# How do replacements change a nanobody against ribosome-associated protein?

Target, ribosome-associated protein from Clostridia (the chain may be one domain of it): MPSKNVPITTPSIRLDQFLKWAGIAATGGQAKEMIAGGLVRVNGQTEKRRSHPIGPGDEVEIKGDSYKLTAAPVD

Starting binder, a nanobody numbered sequentially along its chain: QVQLVESGGGLVQVGGSLRLSCVVSGSISGLGVMGWYRQAPGKRREMVADIMVIGIATYAGSVKGRFTISRDNAKKTSYLQMNNVKPEDTGVYYCRLLFGDKYWGQGTQVTVSS

A model of the two together, with the target as the first chain:
Amino acid sequence: MPSKNVPITTPSIRLDQFLKWAGIAATGGQAKEMIAGGLVRVNGQTEKRRSHPIGPGDEVEIKGDSYKLTAAPVD
Amino acid sequence: QVQLVESGGGLVQVGGSLRLSCVVSGSISGLGVMGWYRQAPGKRREMVADIMVIGIATYAGSVKGRFTISRDNAKKTSYLQMNNVKPEDTGVYYCRLLFGDKYWGQGTQVTVSS
């Protein structure tokens, strides 16, 4: 399954913040329900903690889509 | 009751251009990751392009530099501008939305003729 490269400008982002930032969830509550419900994998393992940090090199899978976080240039 | 309606498909000459549109309608509380996927006969459906709410776009290597995805959040619409099309671009193009779950359009045929 091909991963989609997603550049981030910070060393990490919370898993729930990533779902909102991408637009997959509209609210923190929706993101929390998706994560607690087992819909999200990080590096091949289901993650149920909404606050789990992810960063460059991590791969997030949601509903069969894979996202590879990468480091973006900073100013 | 989320509906995705594609338009703009059809016949195009090799090297030509075509623009696809997808309008998201129905009761939806967010904007989602919008995308375009395609399927040629005898092949698996493959990603062509995705675009996040914040405007970050991802392209398949085979279309990078030739296709551009964009979105108009006020109209809940995504666009796929296809330039310099090749015979291998022939297939059914599906609009896709990822918001909580995945939603698909019915597809629109693009045929590249020599």

No laboratory measurements stand behind what follows; the structures and the effects on binding are all computational predictions.

## G30A and I56Y

The starting design is the first incumbent. What happens when this round makes two replacements in it together, G30A in CDR1 and I56Y in CDR2?

Prediction: The pair is predicted to be strongly deleterious, so the incumbent stays. In the incumbent, the binder's G30 only brushes the target's A26, while I56 packs against the target's P7 and W21. With both replacements in place, the model finds no binding arrangement it can trust, so no new contacts can be read. One inference is that the larger, more polar tyrosine suits the spot beside P7 and W21 less well than isoleucine. The two changes are not separated, so neither can be blamed alone.

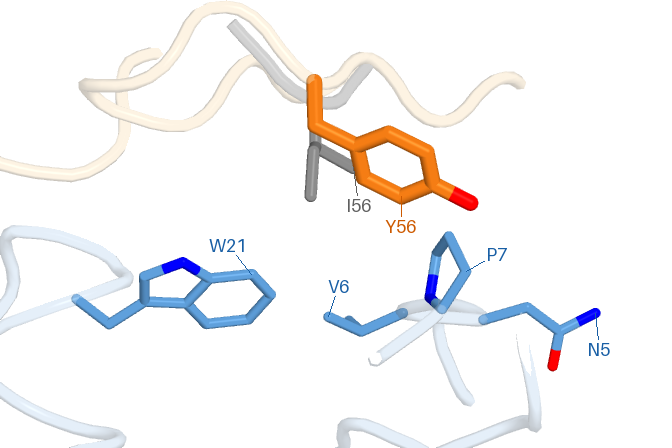
Close-up of I56Y laid onto the earlier design's pose, with the old side chain gray, the new one orange and target residues N5, V6, P7 and W21 blue. Only one of the repeated predictions is pictured each time, with dashes for its possible hydrogen bonds; the description keeps to bonds found in a majority of the models.

## D101N

D101 sits in CDR3. Does the binder gain or lose if asparagine, similar in size but uncharged, takes its place?

Prediction: Predicted binding is reduced, and the incumbent is kept. D101 forms a salt bridge with the target's K63. N101 still reaches K63, but through a hydrogen bond only. As this is the only replacement, the result belongs to it, and the likely reason is the lost negative charge opposite a positively charged lysine.

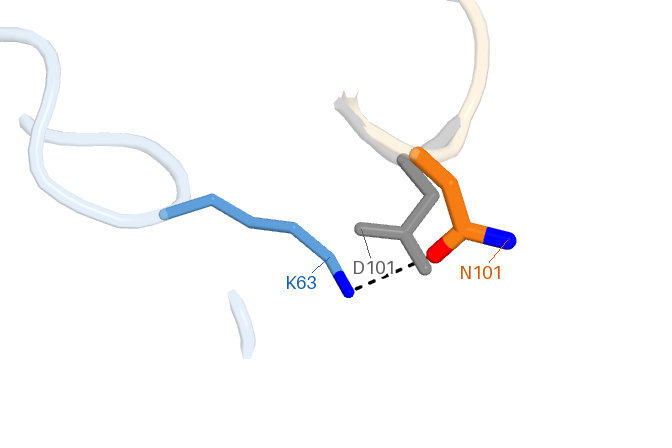
Close-up of D101N, with target residue K63 drawn.

## K102E

What does reversing the charge at position 102, also in CDR3, do to the incumbent?

Prediction: The replacement is predicted to be deleterious and is not carried forward. K102 packs against the target's K63, uses its side chain to hydrogen-bond to the K63 backbone, and forms a salt bridge with the target's D65. E102 has only slight contact with K63. Elsewhere, the binder's G32 loses its backbone hydrogen bond with G23, Y37 loses its hydrogen bond to K4, and M47 shifts from K4 to P2, while R96 gains a hydrogen bond to the K63 backbone. A plausible reason is that a negative side chain is poorly placed near the negative D65.

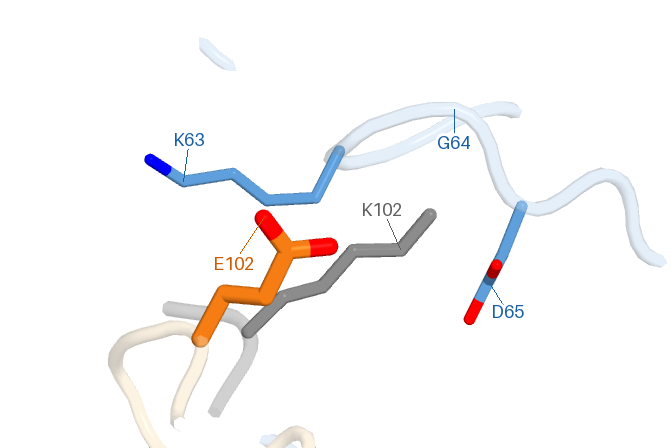
Close-up of K102E, with target residues K63, G64 and D65 drawn.

## V53A and F99V

This round trims two side chains at once, V53A in CDR2 and F99V in CDR3. Is the smaller pair more or less likely to bind?

Prediction: It is more likely to bind, by the model, and the design with both replacements becomes the incumbent. V53 packs on the target's A22 and G23 and shares a backbone hydrogen bond with A22; A53 keeps that hydrogen bond but not the packing. F99 packs on A25, A26 and Q30, whereas V99 packs on A26 alone. The backbone hydrogen bond between the binder's G32 and G23 also disappears, as does L98's packing on K63. This list shows losses only, so the contacts do not explain the improvement, and the pair cannot be split into separate credits.

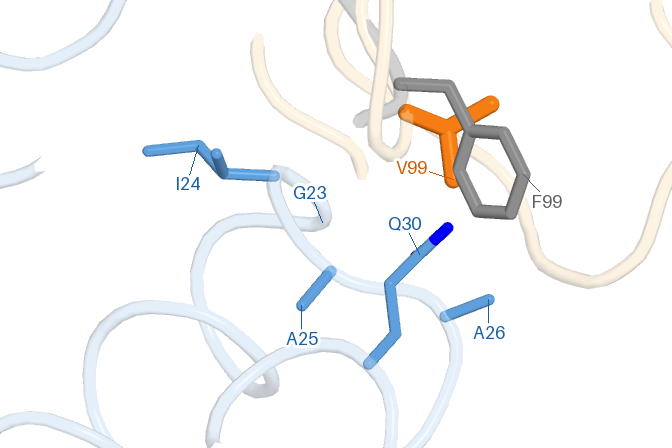
Close-up of F99V, with target residues G23, I24, A25, A26 and Q30 drawn.

## T58D and L98E

Can the new incumbent accept two acidic side chains, T58D in CDR2 and L98E in CDR3?

Prediction: Predicted binding is greatly reduced, and the incumbent stands. Before the change, T58 packs on the target's K4 and L98 packs on I24. Afterwards the model offers no dependable pose. An acid near K4 is not an obvious problem on charge grounds, but placing a charged glutamate where leucine meets the hydrophobic I24 plausibly is. That remains an inference, because the two replacements are tested only together.

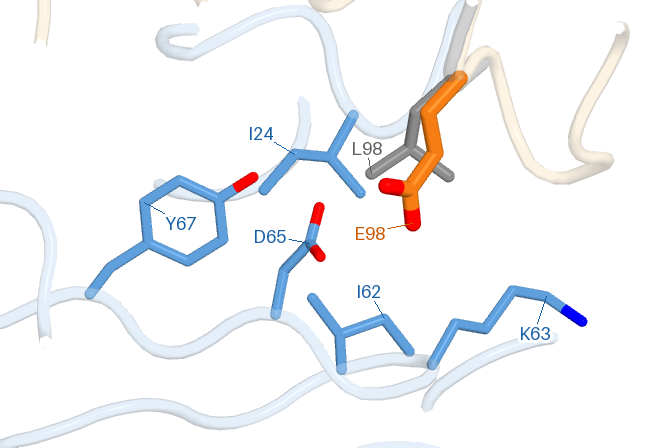
Close-up of L98E laid onto the earlier design's pose, with target residues I24, I62, K63, D65 and Y67 drawn.

## D50A and V99I

How does the incumbent respond when D50A in CDR2 removes a charge and V99I in CDR3 adds a little bulk?

Prediction: The combination is predicted to be strongly deleterious, leaving the incumbent in place. D50 packs on the target's K4 and forms a salt bridge with it, although it also lies near the like-charged D65. V99 packs on A26. The changed design has no reliably predicted pose. Alanine cannot make the salt bridge to K4, which may account for part of the loss, but the share due to V99I is unknown.

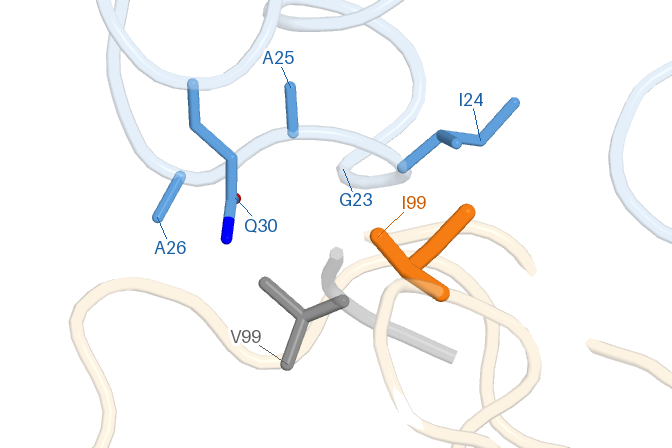
Close-up of V99I laid onto the earlier design's pose, with target residues G23, I24, A25, A26 and Q30 drawn.

## V33T and I56L

Both replacements here are modest in size: V33T in CDR1 and I56L in CDR2. Does the incumbent tolerate them?

Prediction: No; the pair is much less likely to bind, by the model, and is set aside. V33 makes only light contact with the target's A22, G23, I24 and Y67, while I56 packs on P7 and W21. No confident arrangement emerges for the changed design. Threonine is more polar than valine, and leucine has a different shape from isoleucine, so either could disturb the fit. The round does not reveal which one matters.

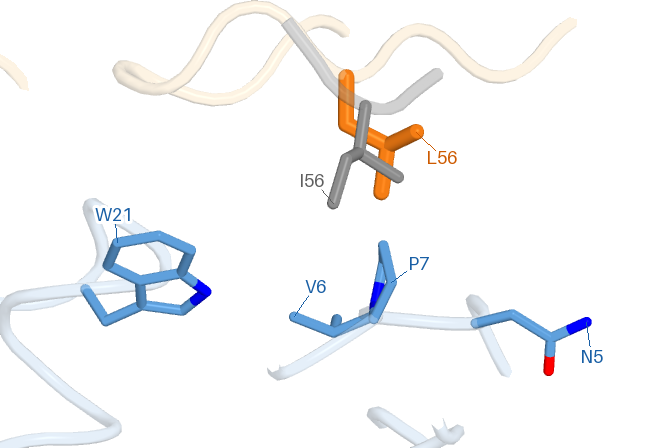
Close-up of I56L, with target residues N5, V6, P7 and W21 drawn.

## R96E

R96 lies in CDR3. What follows from swapping its positive charge for a negative one?

Prediction: The replacement is predicted to be strongly deleterious, and the incumbent does not change. R96 forms a salt bridge with the target's D65 while sitting near the like-charged K4. E96 turns the attraction to D65 into a like-charge approach. The binder's D50 is no longer close to D65, but that relief evidently does not compensate in the model. With a single replacement, charge repulsion at D65 is the simplest inferred reason.

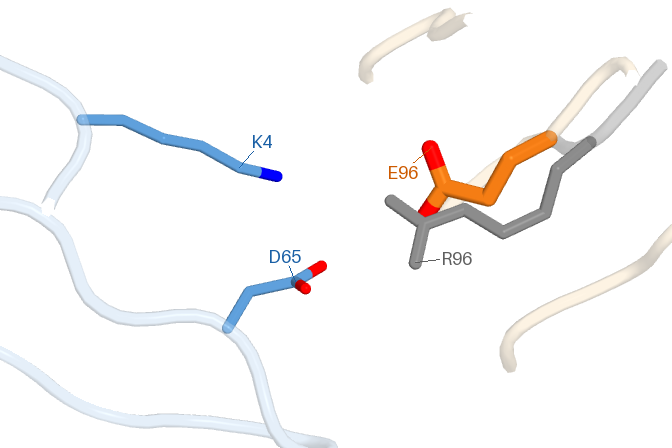
Close-up of R96E, with target residues K4 and D65 drawn.

## S29H and I54Y

Two larger side chains enter together in this round, S29H in CDR1 and I54Y in CDR2. Which way does the prediction move?

Prediction: Predicted binding is improved, and the design carrying both becomes the incumbent. Position 29 touches the target's A26 only lightly, as serine and as histidine alike. Position 54 goes from packing on W21 as isoleucine to slight contact as tyrosine. The recorded contacts therefore give no reason for the gain, and the two replacements must share it.

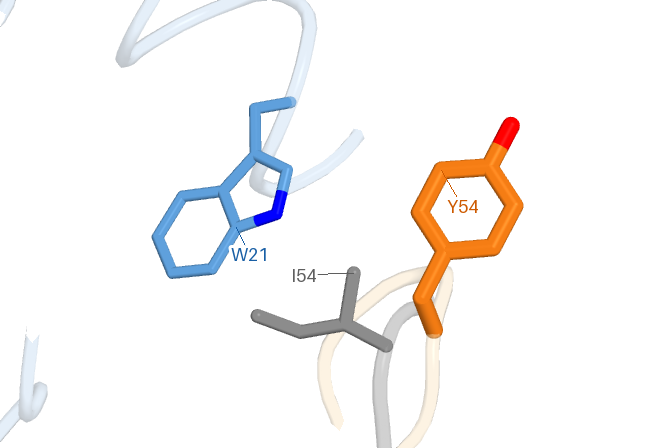
Close-up of I54Y, with target residue W21 drawn.

## L98I

Leucine and isoleucine contain the same atoms in different arrangements. Does that difference matter at position 98 in CDR3?

Prediction: It matters a great deal, by the model: the replacement is predicted to be strongly deleterious, and the incumbent is retained. L98 packs on the target's I24. With I98, no trustworthy pose is found. Since hydrophobic character and size are nearly unchanged, side-chain shape is the likeliest cause, though without a pose the contacts cannot confirm it.

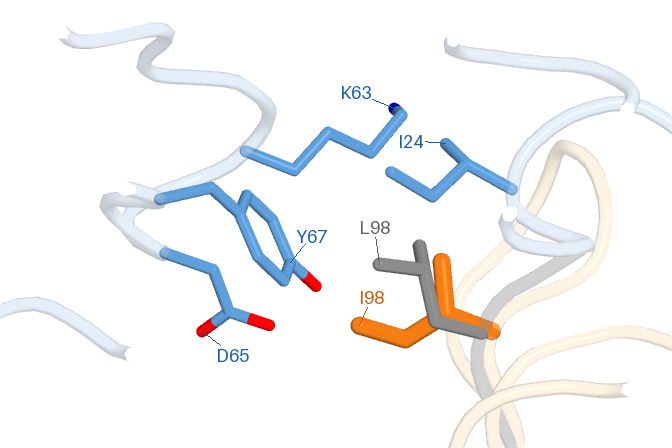
Close-up of L98I laid onto the earlier design's pose, with target residues I24, K63, D65 and Y67 drawn.

## D101A

What if position 101 in CDR3 loses both its charge and most of its side chain?

Prediction: Predicted binding is reduced, so D101 stays in the incumbent. D101 holds a salt bridge with the target's K63, while A101 has only faint contact with that lysine. The inference matches the one for D101N: this position benefits from a negative charge facing K63.

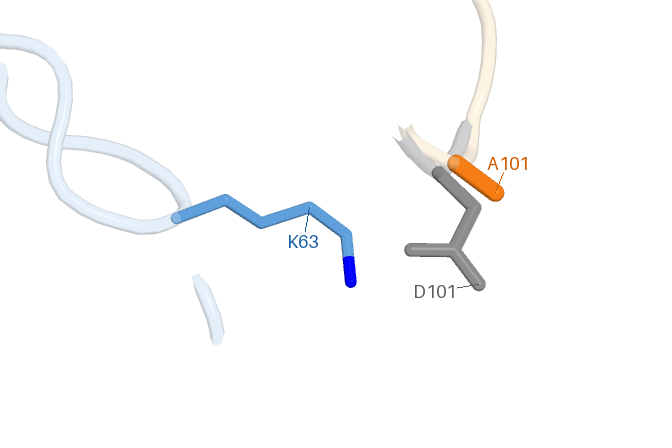
Close-up of D101A, with target residue K63 drawn.

## K102I

Position 102 in CDR3 returns, this time with a hydrophobic side chain in place of lysine. Is I102 better or worse than K102?

Prediction: The replacement is predicted to be beneficial, and it enters the incumbent. K102 packs on the target's K63, hydrogen-bonds through its side chain to the K63 backbone, and forms a salt bridge with D65. I102 keeps only the packing on K63. Meanwhile the binder's L98 gains packing on K63, and Y37 loses its hydrogen bond to K4. One possible reason is that the uncharged isoleucine rests well against the carbon chain of K63, enough to offset the lost polar contacts.

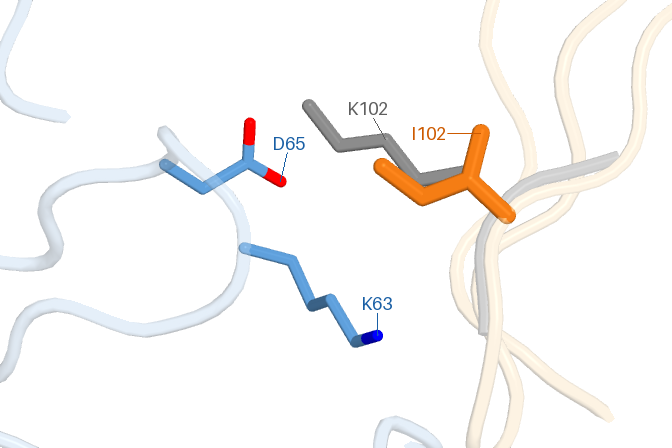
Close-up of K102I, with target residues K63 and D65 drawn.

## Y54W and V99D

Y54W in CDR2 enlarges an aromatic side chain, while V99D in CDR3 introduces a charge. What is their joint effect?

Prediction: The pair is predicted to be strongly deleterious, and the incumbent remains. W54 gains contact, packing on the target's W21 and hydrogen-bonding through its side chain to the W21 backbone, where Y54 touches W21 only lightly. V99's packing on A26 gives way to faint contacts between D99 and G23, I24, A26 and Q30, and L98 loses its packing on K63. A charged aspartate replacing valine beside A26 is a reasonable suspect, but the round does not isolate it.

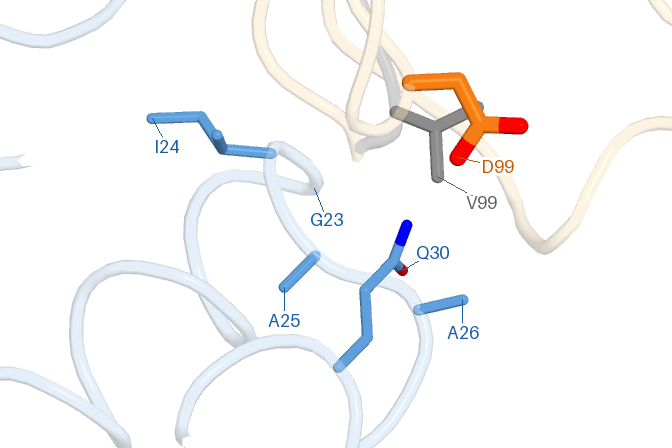
Close-up of V99D, with target residues G23, I24, A25, A26 and Q30 drawn.

## G100F

G100, in CDR3, has no side chain beyond a hydrogen. Can a phenylalanine there use the extra surface?

Prediction: It does find new contacts, yet predicted binding is greatly reduced and the incumbent is kept. The backbone hydrogen bond with the target's I24 survives, and F100 packs on Q30 and M34. In exchange, V99 loses its packing on A26. The likely problem is the size of phenylalanine at a position occupied by glycine.

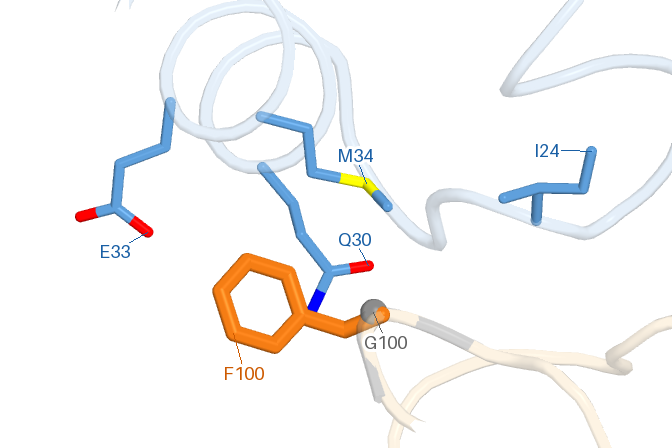
Close-up of G100F, with target residues I24, Q30, E33 and M34 drawn.

## G32D and D50Q

One replacement adds an acid and the other removes one: G32D in CDR1 and D50Q in CDR2. How does the incumbent fare with both?

Prediction: It is much less likely to bind, by the model, and neither replacement is adopted. G32 shares a backbone hydrogen bond with the target's G23, and D50 packs on K4 and forms a salt bridge with it. The changed design yields no confident pose. Glutamine is polar but uncharged, so losing the attraction to K4 may contribute; the effect of G32D cannot be separated from it.

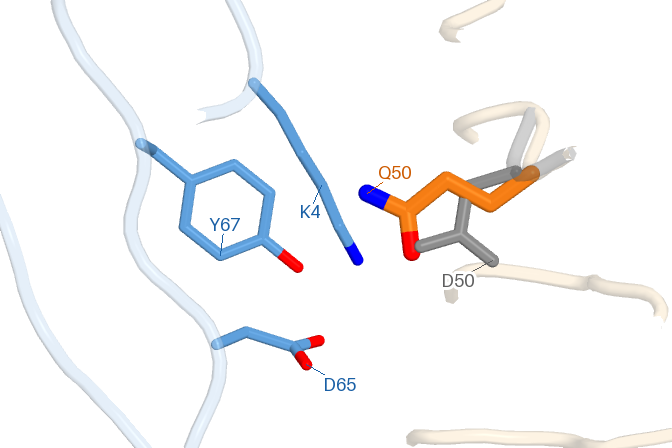
Close-up of D50Q laid onto the earlier design's pose, with target residues K4, D65 and Y67 drawn.

## I56E and D101L

This round puts a charge into CDR2 with I56E and takes one out of CDR3 with D101L. Does the exchange pay?

Prediction: The pair is predicted to be strongly deleterious, and the incumbent is unchanged. I56 packs on the target's P7 and W21, and D101 forms a salt bridge with K63. No dependable pose is predicted after the change. A charged side chain beside P7 and W21, and an uncharged one facing K63, both look unfavorable, but their contributions are not resolved.

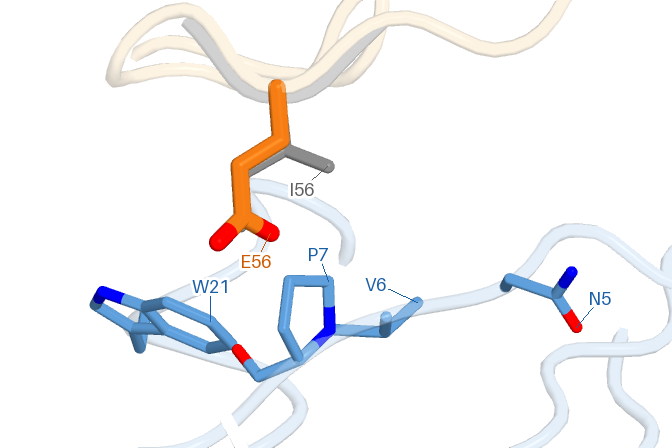
Close-up of I56E laid onto the earlier design's pose, with target residues N5, V6, P7 and W21 drawn.

## Which design stands at the end?

The overall best is the incumbent formed by K102I, which also carries V53A, F99V, S29H and I54Y. Compared with the starting design, its predicted binding is greatly improved.

Final binder: QVQLVESGGGLVQVGGSLRLSCVVSGSIHGLGVMGWYRQAPGKRREMVADIMAYGIATYAGSVKGRFTISRDNAKKTSYLQMNNVKPEDTGVYYCRLLVGDIYWGQGTQVTVSS

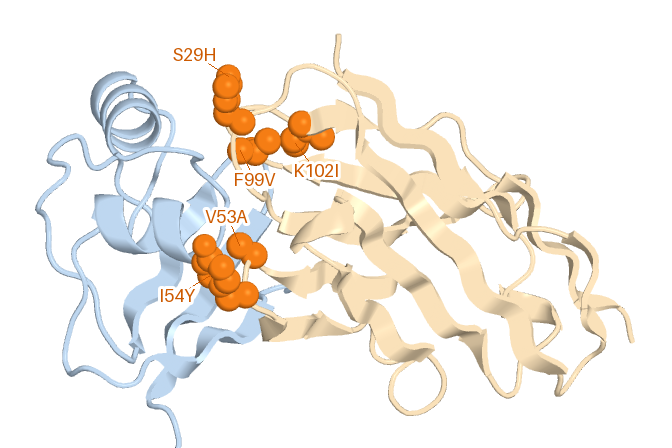
The whole final complex, with the target pale blue, the binder pale orange and the side chains that differ from the start shown as orange spheres.

## What does this target want from a binder?

The predictions favor charges matched to the target's own. Position 101 should be acidic to face K63: asparagine and alanine each reduce predicted binding alone, and leucine fails within a pair. R96 suits D65, where glutamate is strongly deleterious. D50 appears to suit K4, though alanine and glutamine there are tested only alongside other replacements.

They also favor closely fitted hydrophobic side chains. Leucine at 98 faces I24, and even isoleucine is a poor substitute. Isoleucine at 56 sits against P7 and W21; tyrosine, leucine and glutamate all accompany large losses, always in pairs. At 102, isoleucine beats lysine against K63, while glutamate does worse than lysine.

Small residues matter too. G100 should stay small, and G32 and A53 contribute backbone hydrogen bonds to G23 and A22. Valine at 99 arrives in a beneficial pair, and isoleucine or aspartate there appears only in deleterious ones. H29 and Y54 also arrive together, with no clear contact to explain their benefit.

What the model disfavors is an acid near D65 at 96 or 102, bulk at 100, and probably charge in the hydrophobic patches around 56 and 98. Counting contacts is a weak guide: F100 gains some and loses predicted binding, while I102 gives up polar ones and improves it.